The binder covers a sheet of β-strands, and a neighbouring bit of helix, on an HMA domain-containing protein from Thermotoga. This surface mixes aromatic and aliphatic side chains with acidic and basic ones. The binder is a nanobody, and residues are numbered sequentially along each chain, not by an antibody scheme. Every structure here is modelled, and every binding outcome is a prediction from that model, not a measurement.

Target sequence: MRRLNYFMLKGAKTEEDYKRVKEAIEKLDGVFKVDYEMAAEVVGVDYDDEKVSKEQIKSAVDSLGYTLII

Starting nanobody: EVQLVESGGGLVQAGGSLRLSCAASGFTVSDYMMGWYRQAPGKQRVVVAVIFFNGAAVYANSVKGRFTISRDNAKNTVYLQMNSLKPEDTAVYYCARWTVGRYYTGFSWGQGTQVTVSS

Structure prediction before any mutation:
Amino acid sequence: MRRLNYFMLKGAKTEEDYKRVKEAIEKLDGVFKVDYEMAAEVVGVDYDDEKVSKEQIKSAVDSLGYTLII
Amino acid sequence: EVQLVESGGGLVQAGGSLRLSCAASGFTVSDYMMGWYRQAPGKQRVVVAVIFFNGAAVYANSVKGRFTISRDNAKNTVYLQMNSLKPEDTAVYYCARWTVGRYYTGFSWGQGTQVTVSS
């Protein structure tokens, strides 16, 4: 099922940090689109929850040294 | 057609209160990240408050404890309660919907409502 979730992102400071997060999430099978709004410290993810879970999205982000709040 | 219509702005003395309203049509406010942004003269538009689909809210540090974002899903309306207003809160306030999707990612904005706080 298609799902749009917004997640707070902690530990990212620069646009390059957010780009790393976007790219890491985009690599996951089932993710359709990722973007971010730095002013609100949020990442938006459009994905198929039958292929990828929010826990897998968090794991990919946290492994970069940031914290995604699910 | 997505539409956002702000109201409730005006002139108010420092220390006063205003409540801004954002009536939404063409979508359900509880399905998206909704927010209030503001733009002071000569400045860029900056976040004031956002409310997530689950009801959690995030605030800019400059307004924490003074402003409250909320929504009424039955009226499809988002609010910003603004208390203890200061002259530096003077700005045009915009309601925003932020969406992320494979066919469109971006903001939808209202026309804005002016808030002027006099000392």

Each candidate is built on the working design, the best-ranked one so far, and compared with it. The first is Phe52→Val, in CDR2, and predicted binding goes up sharply. The phenylalanine lies against target Met8 and Val42, whereas the valine sits against Tyr6 and Val42.

Contacts also form further off: binder Tyr32 meets target Leu4, binder Val58 meets target Ala40, and Tyr37 of the nanobody framework hydrogen-bonds to target Glu37, although binder Trp98 loses touch with target Val42. A compact hydrophobic side chain probably lets the two surfaces settle together where the ring holds them apart. Val52 is carried forward.

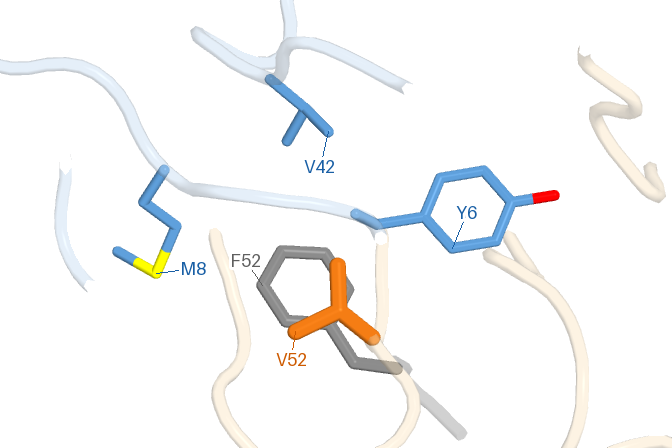
Phe52→Val with target Tyr6, Met8 and Val42, showing the old side chain in gray, the new one in orange and target residues in blue. The close-ups each come from a single predicted structure, whose polar contacts are dashed; the description keeps to bonds found in a majority of the models.

Set against the working design, the Gly101→Asn candidate is predicted to bind tighter. Glycine at this CDR3 position only grazes target Lys33 and Asp46, while asparagine rests against Asp46. Next door, binder Val100 gains packing and a backbone hydrogen bond with target Tyr6, and binder Val58 lets go of target Ala40. The gain may come from the added contact, or from a loop that is less flexible without its glycine. Asn101 joins the working design.

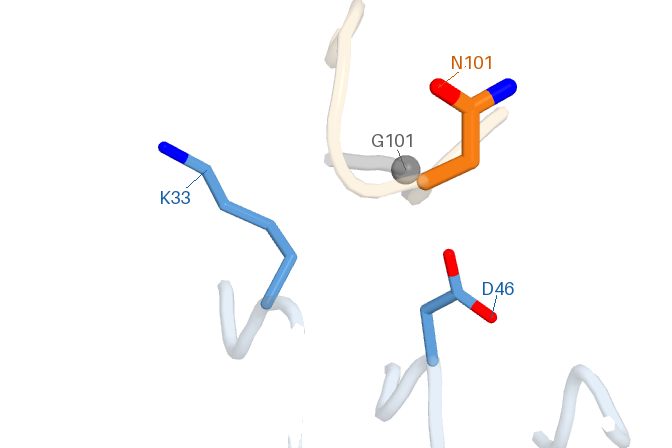
Gly101→Asn with target Lys33 and Asp46.

If the binder acquires Arg102→Asp, the complex is expected to be far less stable. Both residues at this CDR3 position lean on target Phe32 and make a backbone hydrogen bond to target Asp46. The aspartate adds a salt bridge to target Arg2, but it also brings a negative charge close to Asp46, and the hydrogen bond from binder Tyr37 to target Glu37 disappears. Repulsion between the carboxylates, or the loss of arginine's long side chain, may outweigh the new ion pair. Arg102 stays.

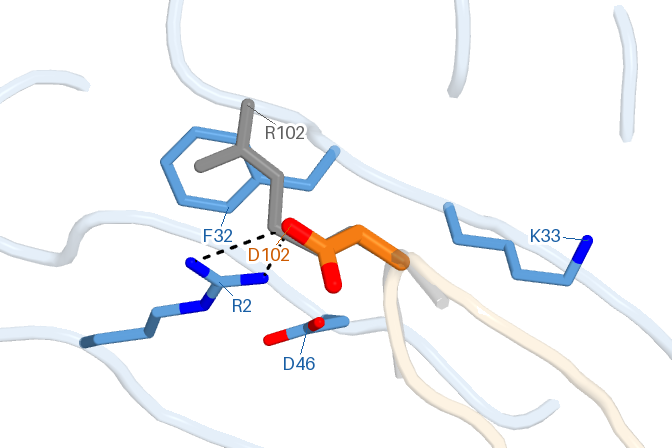
Arg102→Asp with target Arg2, Phe32, Lys33 and Asp46.

The Phe53→Gln/Val58→Asn candidate binds the target better in the model. Phe53 has no consistent partner in the working design, but glutamine hydrogen-bonds to the backbone of target Leu4 and Tyr6 and lies against Tyr6. Asn58 keeps the valine's contact with target Met8 and adds hydrogen bonds to target Glu41 and the backbone of Ala40.

Both CDR2 mutations replace a hydrophobic group with an amide, which can donate and accept hydrogen bonds, and this plausibly suits the polar groups within reach. Because they arrive together, neither can be given the credit alone. Both are carried forward.

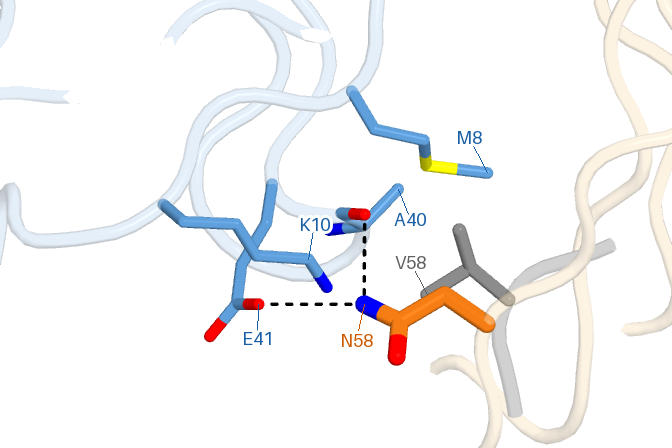
Val58→Asn with target Met8, Lys10, Ala40 and Glu41.

For Trp98→Ile/Asn101→Trp, both in CDR3, computed affinity declines steeply. Trp98 spreads across target Tyr6, Asp35, Tyr36, Glu37 and Val42 and makes a backbone hydrogen bond to Tyr6, whereas isoleucine scarcely reaches Tyr6. Asn101 now touches the target only lightly, and the tryptophan replacing it covers target Leu4, Lys33, Asp35 and Gly44 through Asp46.

The binder shifts on the target, and its Tyr32, Met33 and Tyr37 lose their respective contacts with target Tyr6, Ala40 and Glu37. A large ring at 101 evidently does not make up for the one removed at 98, though either mutation could drive the shift. Neither is kept.

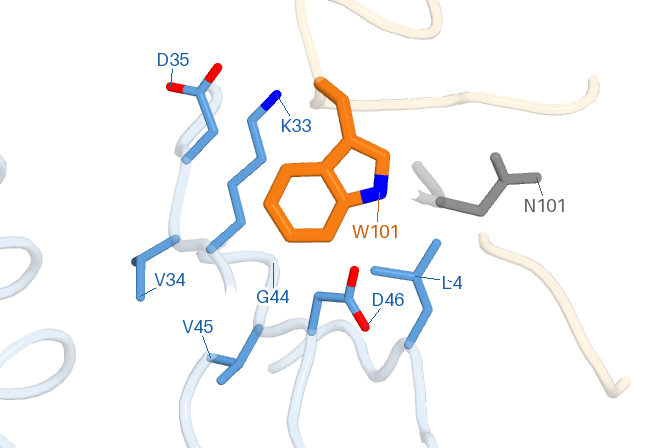
Asn101→Trp, with the old binder laid onto the new pose, near target Leu4, Lys33, Asp35, Gly44, Val45 and Asp46.

Relative to the working design, Gln53→Arg leaves the predicted association essentially unaltered. Arginine gives up the glutamine's hydrogen bonds to the target backbone and merely brushes target Leu4, and binder Thr105 loses a hydrogen bond to target Asp35. The contacts do not explain why this costs so little, but the result suggests that the glutamine's bonds are dispensable. Gln53 remains.

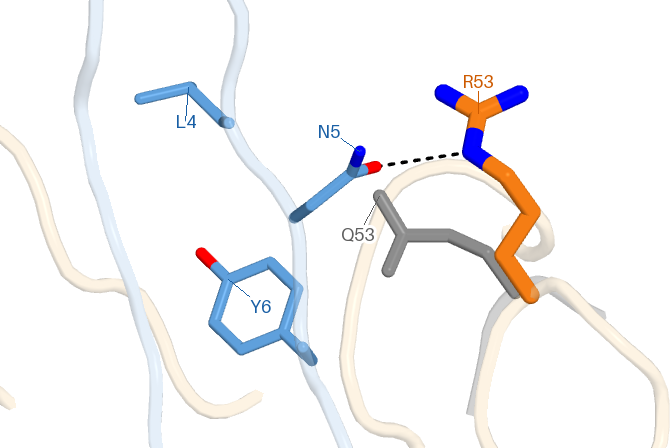
Gln53→Arg with target Leu4, Asn5 and Tyr6.

With Val50→Ser/Arg102→Ser, predicted binding goes down. Val50, in CDR2, sits against Ala40 of the target's helix, and the smaller, polar serine makes only glancing contact there. Ser102 keeps the backbone hydrogen bond to target Asp46 and adds hydrogen bonds to Arg2 and Asp46, but it no longer rests on target Phe32.

Elsewhere, binder Met33 parts from target Ala40, binder Ala56 parts from target Met8, and binder Trp98 loses its backbone bond to target Tyr6. New contacts from binder Val47 to target Ala40, and from binder Asn54 to the backbone of target Ile70, do not compensate. Lost packing is a likely cause, though it cannot be assigned to one serine. The pair is set aside.

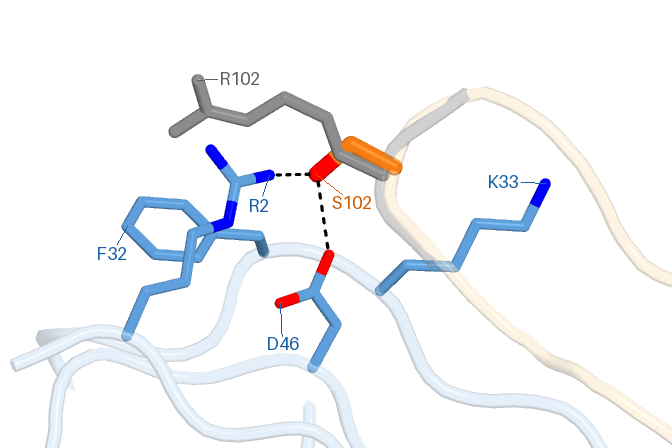
Arg102→Ser with target Arg2, Phe32, Lys33 and Asp46.

The Asn101→Thr/Phe107→His candidate and the working design are predicted to bind about equally. Threonine, like asparagine, only skims target Leu4, Lys33 and Asp46. Further along CDR3, histidine replaces the phenylalanine's packing against target Glu37 with a hydrogen bond to it, which may be an even trade. Small gains at target Leu4 and Glu37 accompany small losses at Tyr6 and Asp35. Neither mutation is adopted.

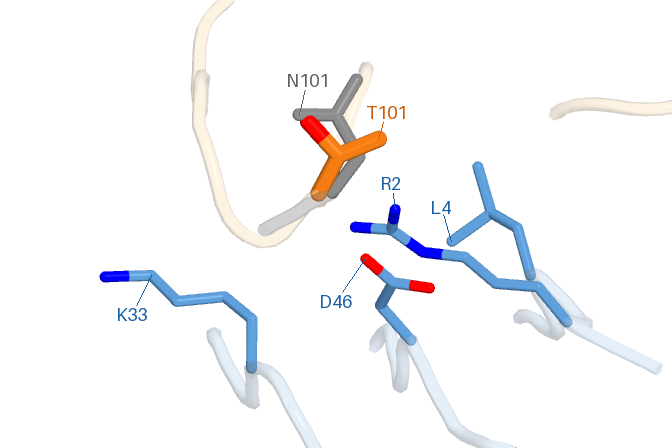
Asn101→Thr with target Arg2, Leu4, Lys33 and Asp46.

Should the binder take on Asp31→Trp/Trp98→Ala, the modelled complex becomes much less stable. In CDR1, Asp31 hardly meets the target, and its replacement lies against target Arg2. Alanine at 98 retains only target Tyr6 from the tryptophan's broad footprint. Binder Tyr32, Met33 and Val52 also lose their respective contacts with target Tyr6, Ala40 and Val42. A gap left by the indole ring is a plausible cause, but this pair does not isolate it. Both mutations are dropped.

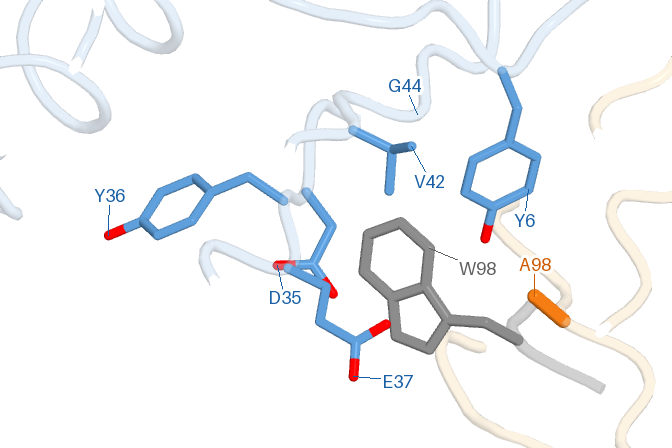
Trp98→Ala with target Tyr6, Asp35, Tyr36, Glu37, Val42 and Gly44.

For Val52→Glu, predicted affinity falls by a wide margin. In the working design the valine nestles among target Tyr6, Met8 and Val42, and glutamate keeps only Met8. Binder Val100 also loses its packing and backbone bond with target Tyr6, and binder Met33 leaves target Ala40. A carboxylate is probably costly to strip of water in so nonpolar a patch. Taken with the phenylalanine, this suggests that position 52 needs to be both compact and hydrophobic. Val52 stays.

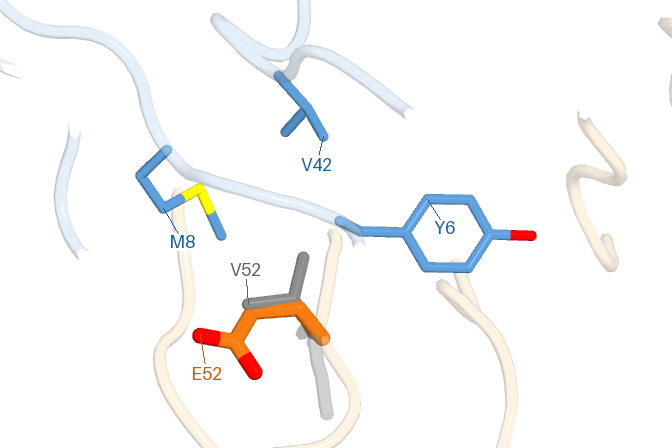
Val52→Glu with target Tyr6, Met8 and Val42.

Compared with the working design, Tyr32→Met makes little difference to the computed association. Either side chain at this CDR1 position lies against target Tyr6, so a flexible nonpolar chain seems able to stand in for the ring. Binder Asn54 gains a hydrogen bond to the backbone of target Ile70, while binder Trp98 loses its backbone bond to target Tyr6. The binder keeps Tyr32.

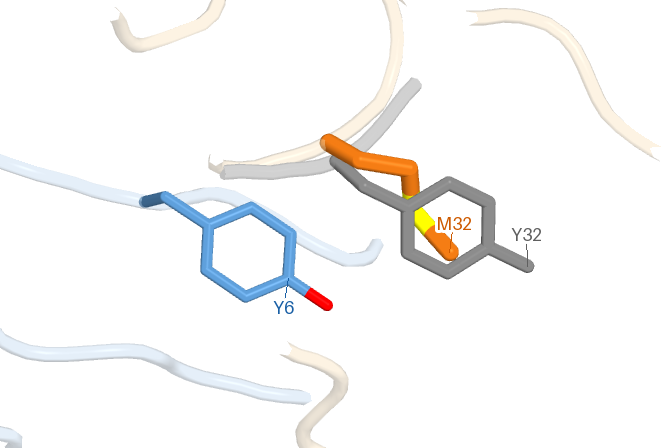
Tyr32→Met with target Tyr6.

With Ala57→Gly, predicted binding stays put. This CDR2 residue makes only marginal contact with target Met8 in either form, and no other contact changes. The methyl group appears to add little to the interface, and its removal brings no benefit, so Ala57 remains.

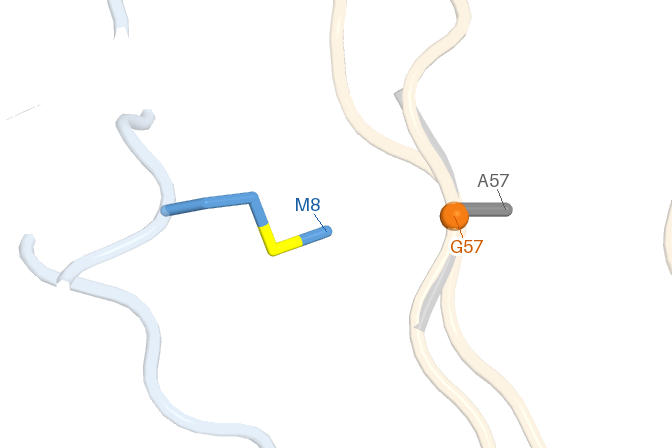
Ala57→Gly with target Met8.

Side by side, the Asp31→Arg candidate and the working design are expected to bind much the same. Both residues sit at the fringe of target Leu4 and Tyr6, and neither forms a salt bridge, which is probably why reversing the charge matters so little. The backbone bond from binder Trp98 to target Tyr6 is again lost without evident cost. Asp31 is retained.

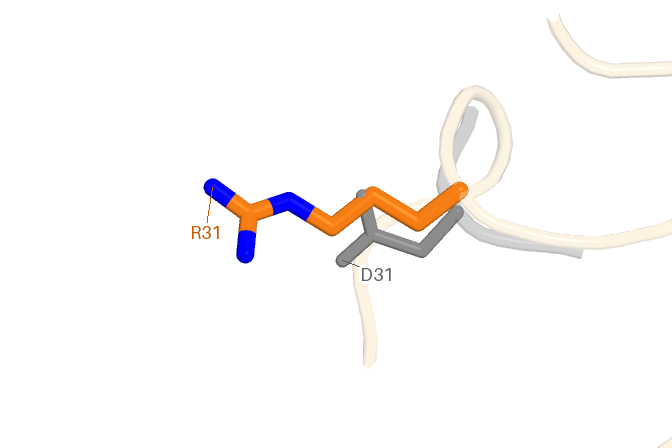
Asp31→Arg, with no target residue close enough to be drawn.

If the binder acquires Thr99→Val, the complex is predicted to be about as stable as before. The mutation exchanges a hydroxyl for a methyl on a CDR3 side chain that only just reaches target Tyr6. Binder Val100 loses its packing on Tyr6, and binder Thr105 its hydrogen bond to target Asp35, but the similar shape seems to be enough. Thr99 stays.

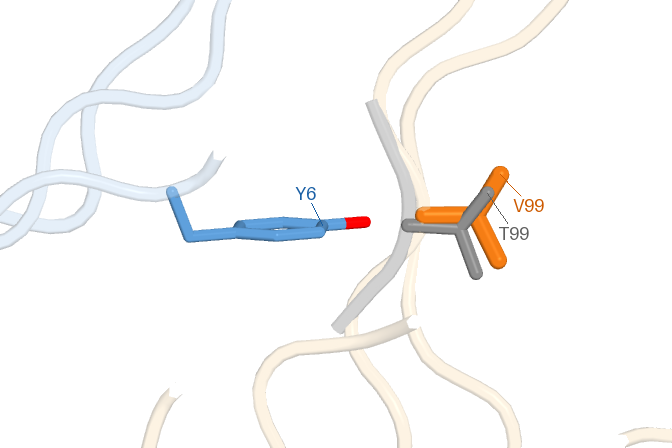
Thr99→Val with target Tyr6.

In the model, the Tyr103→Arg candidate binds the target about as well as the working design. Neither side chain holds a lasting contact with the target, so this CDR3 position presumably faces mostly solvent. Binder Tyr32 and Arg102 pick up contacts with target Leu4 and Arg2 respectively, and binder Val100 loses its packing on target Tyr6. The mutation is not carried forward.

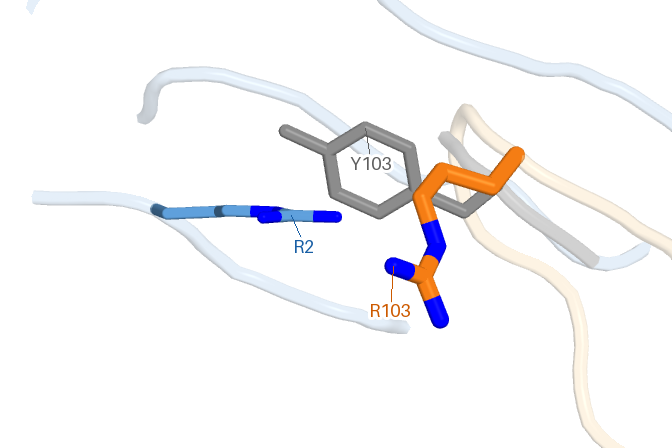
Tyr103→Arg with target Arg2.

For Trp98→Val, computed affinity drops sharply. Valine still touches target Tyr6, but the contacts with Asp35, Tyr36, Glu37 and Val42 are gone, as is the backbone hydrogen bond. Binder Tyr32, Met33 and Val52 lose the same contacts as in the candidate carrying Ala98.

This mutation stands alone, so replacing the tryptophan is enough for a large predicted loss. Since other candidates shed the backbone bond harmlessly, the important feature is probably the broad indole ring, which spans several strands and may help seat its neighbours. Trp98 stays.

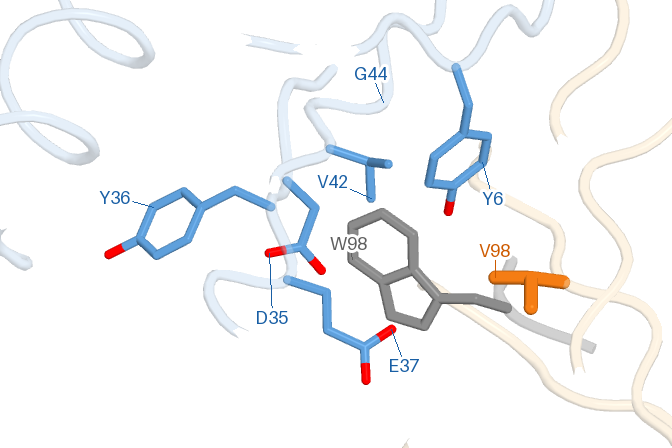
Trp98→Val with target Tyr6, Asp35, Tyr36, Glu37, Val42 and Gly44.

Relative to the working design, Thr105→Ile does not appreciably alter the predicted association. The CDR3 threonine both touches and hydrogen-bonds to target Asp35, while isoleucine lies against Asp35 and Lys33 without the bond. Binder Val100 and Arg102 gain contacts with target Val34 and Arg2 respectively, and binder Met33 loses target Ala40. Added packing may offset the missing hydrogen bond. Thr105 is retained.

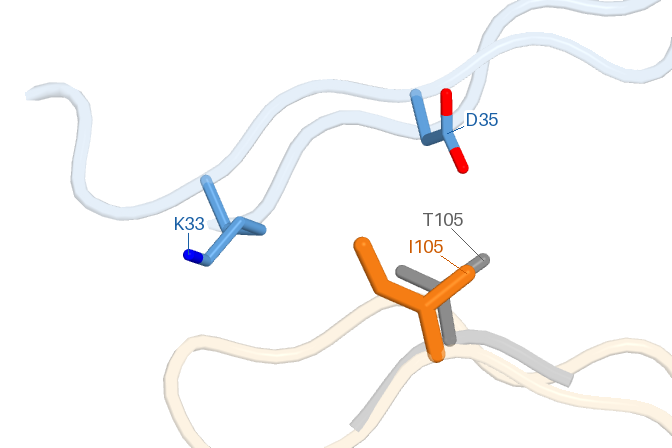
Thr105→Ile with target Lys33 and Asp35.

The best design overall is the fourth candidate, which carries Phe52→Val/Phe53→Gln/Val58→Asn/Gly101→Asn. It is predicted to bind far better than the starting nanobody, and its interface is modelled with confidence.

Final nanobody: EVQLVESGGGLVQAGGSLRLSCAASGFTVSDYMMGWYRQAPGKQRVVVAVIVQNGAANYANSVKGRFTISRDNAKNTVYLQMNSLKPEDTAVYYCARWTVNRYYTGFSWGQGTQVTVSS

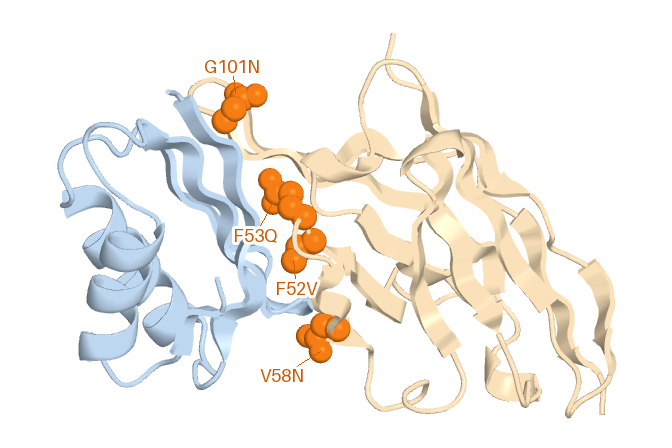
The whole final complex, with the target in pale blue, the binder in pale orange and the side chains that differ from the start as orange spheres.

The predictions favor a binder that fits closely over target Tyr6, Met8 and Val42. Two binder positions carry that fit most clearly: a tryptophan at 98, reaching from target Tyr6 across to Asp35, Tyr36 and Glu37, and a compact hydrophobic residue such as valine at 52. Smaller aliphatic residues at 98 are to be avoided, as are a bulky ring or a negative charge at 52. Beside this core, binder Met33 and Val50 supply nonpolar contact with target Ala40, though neither is tested alone.

Toward the edges, the predictions favor glutamine at binder position 53 together with asparagine at 58, which bonds to target Ala40 and Glu41, and arginine serves about as well at 53. They prefer asparagine to glycine at 101. At 102 they favor arginine lying on target Phe32, and disfavor an acid beside target Asp46 even when it gains a salt bridge. Binder positions 31, 32, 57, 99, 103 and 105 each accept the single mutation tried there, and 107 accepts histidine alongside Thr101, so these look like the places with most freedom, provided the packing around Trp98 and Val52 is preserved.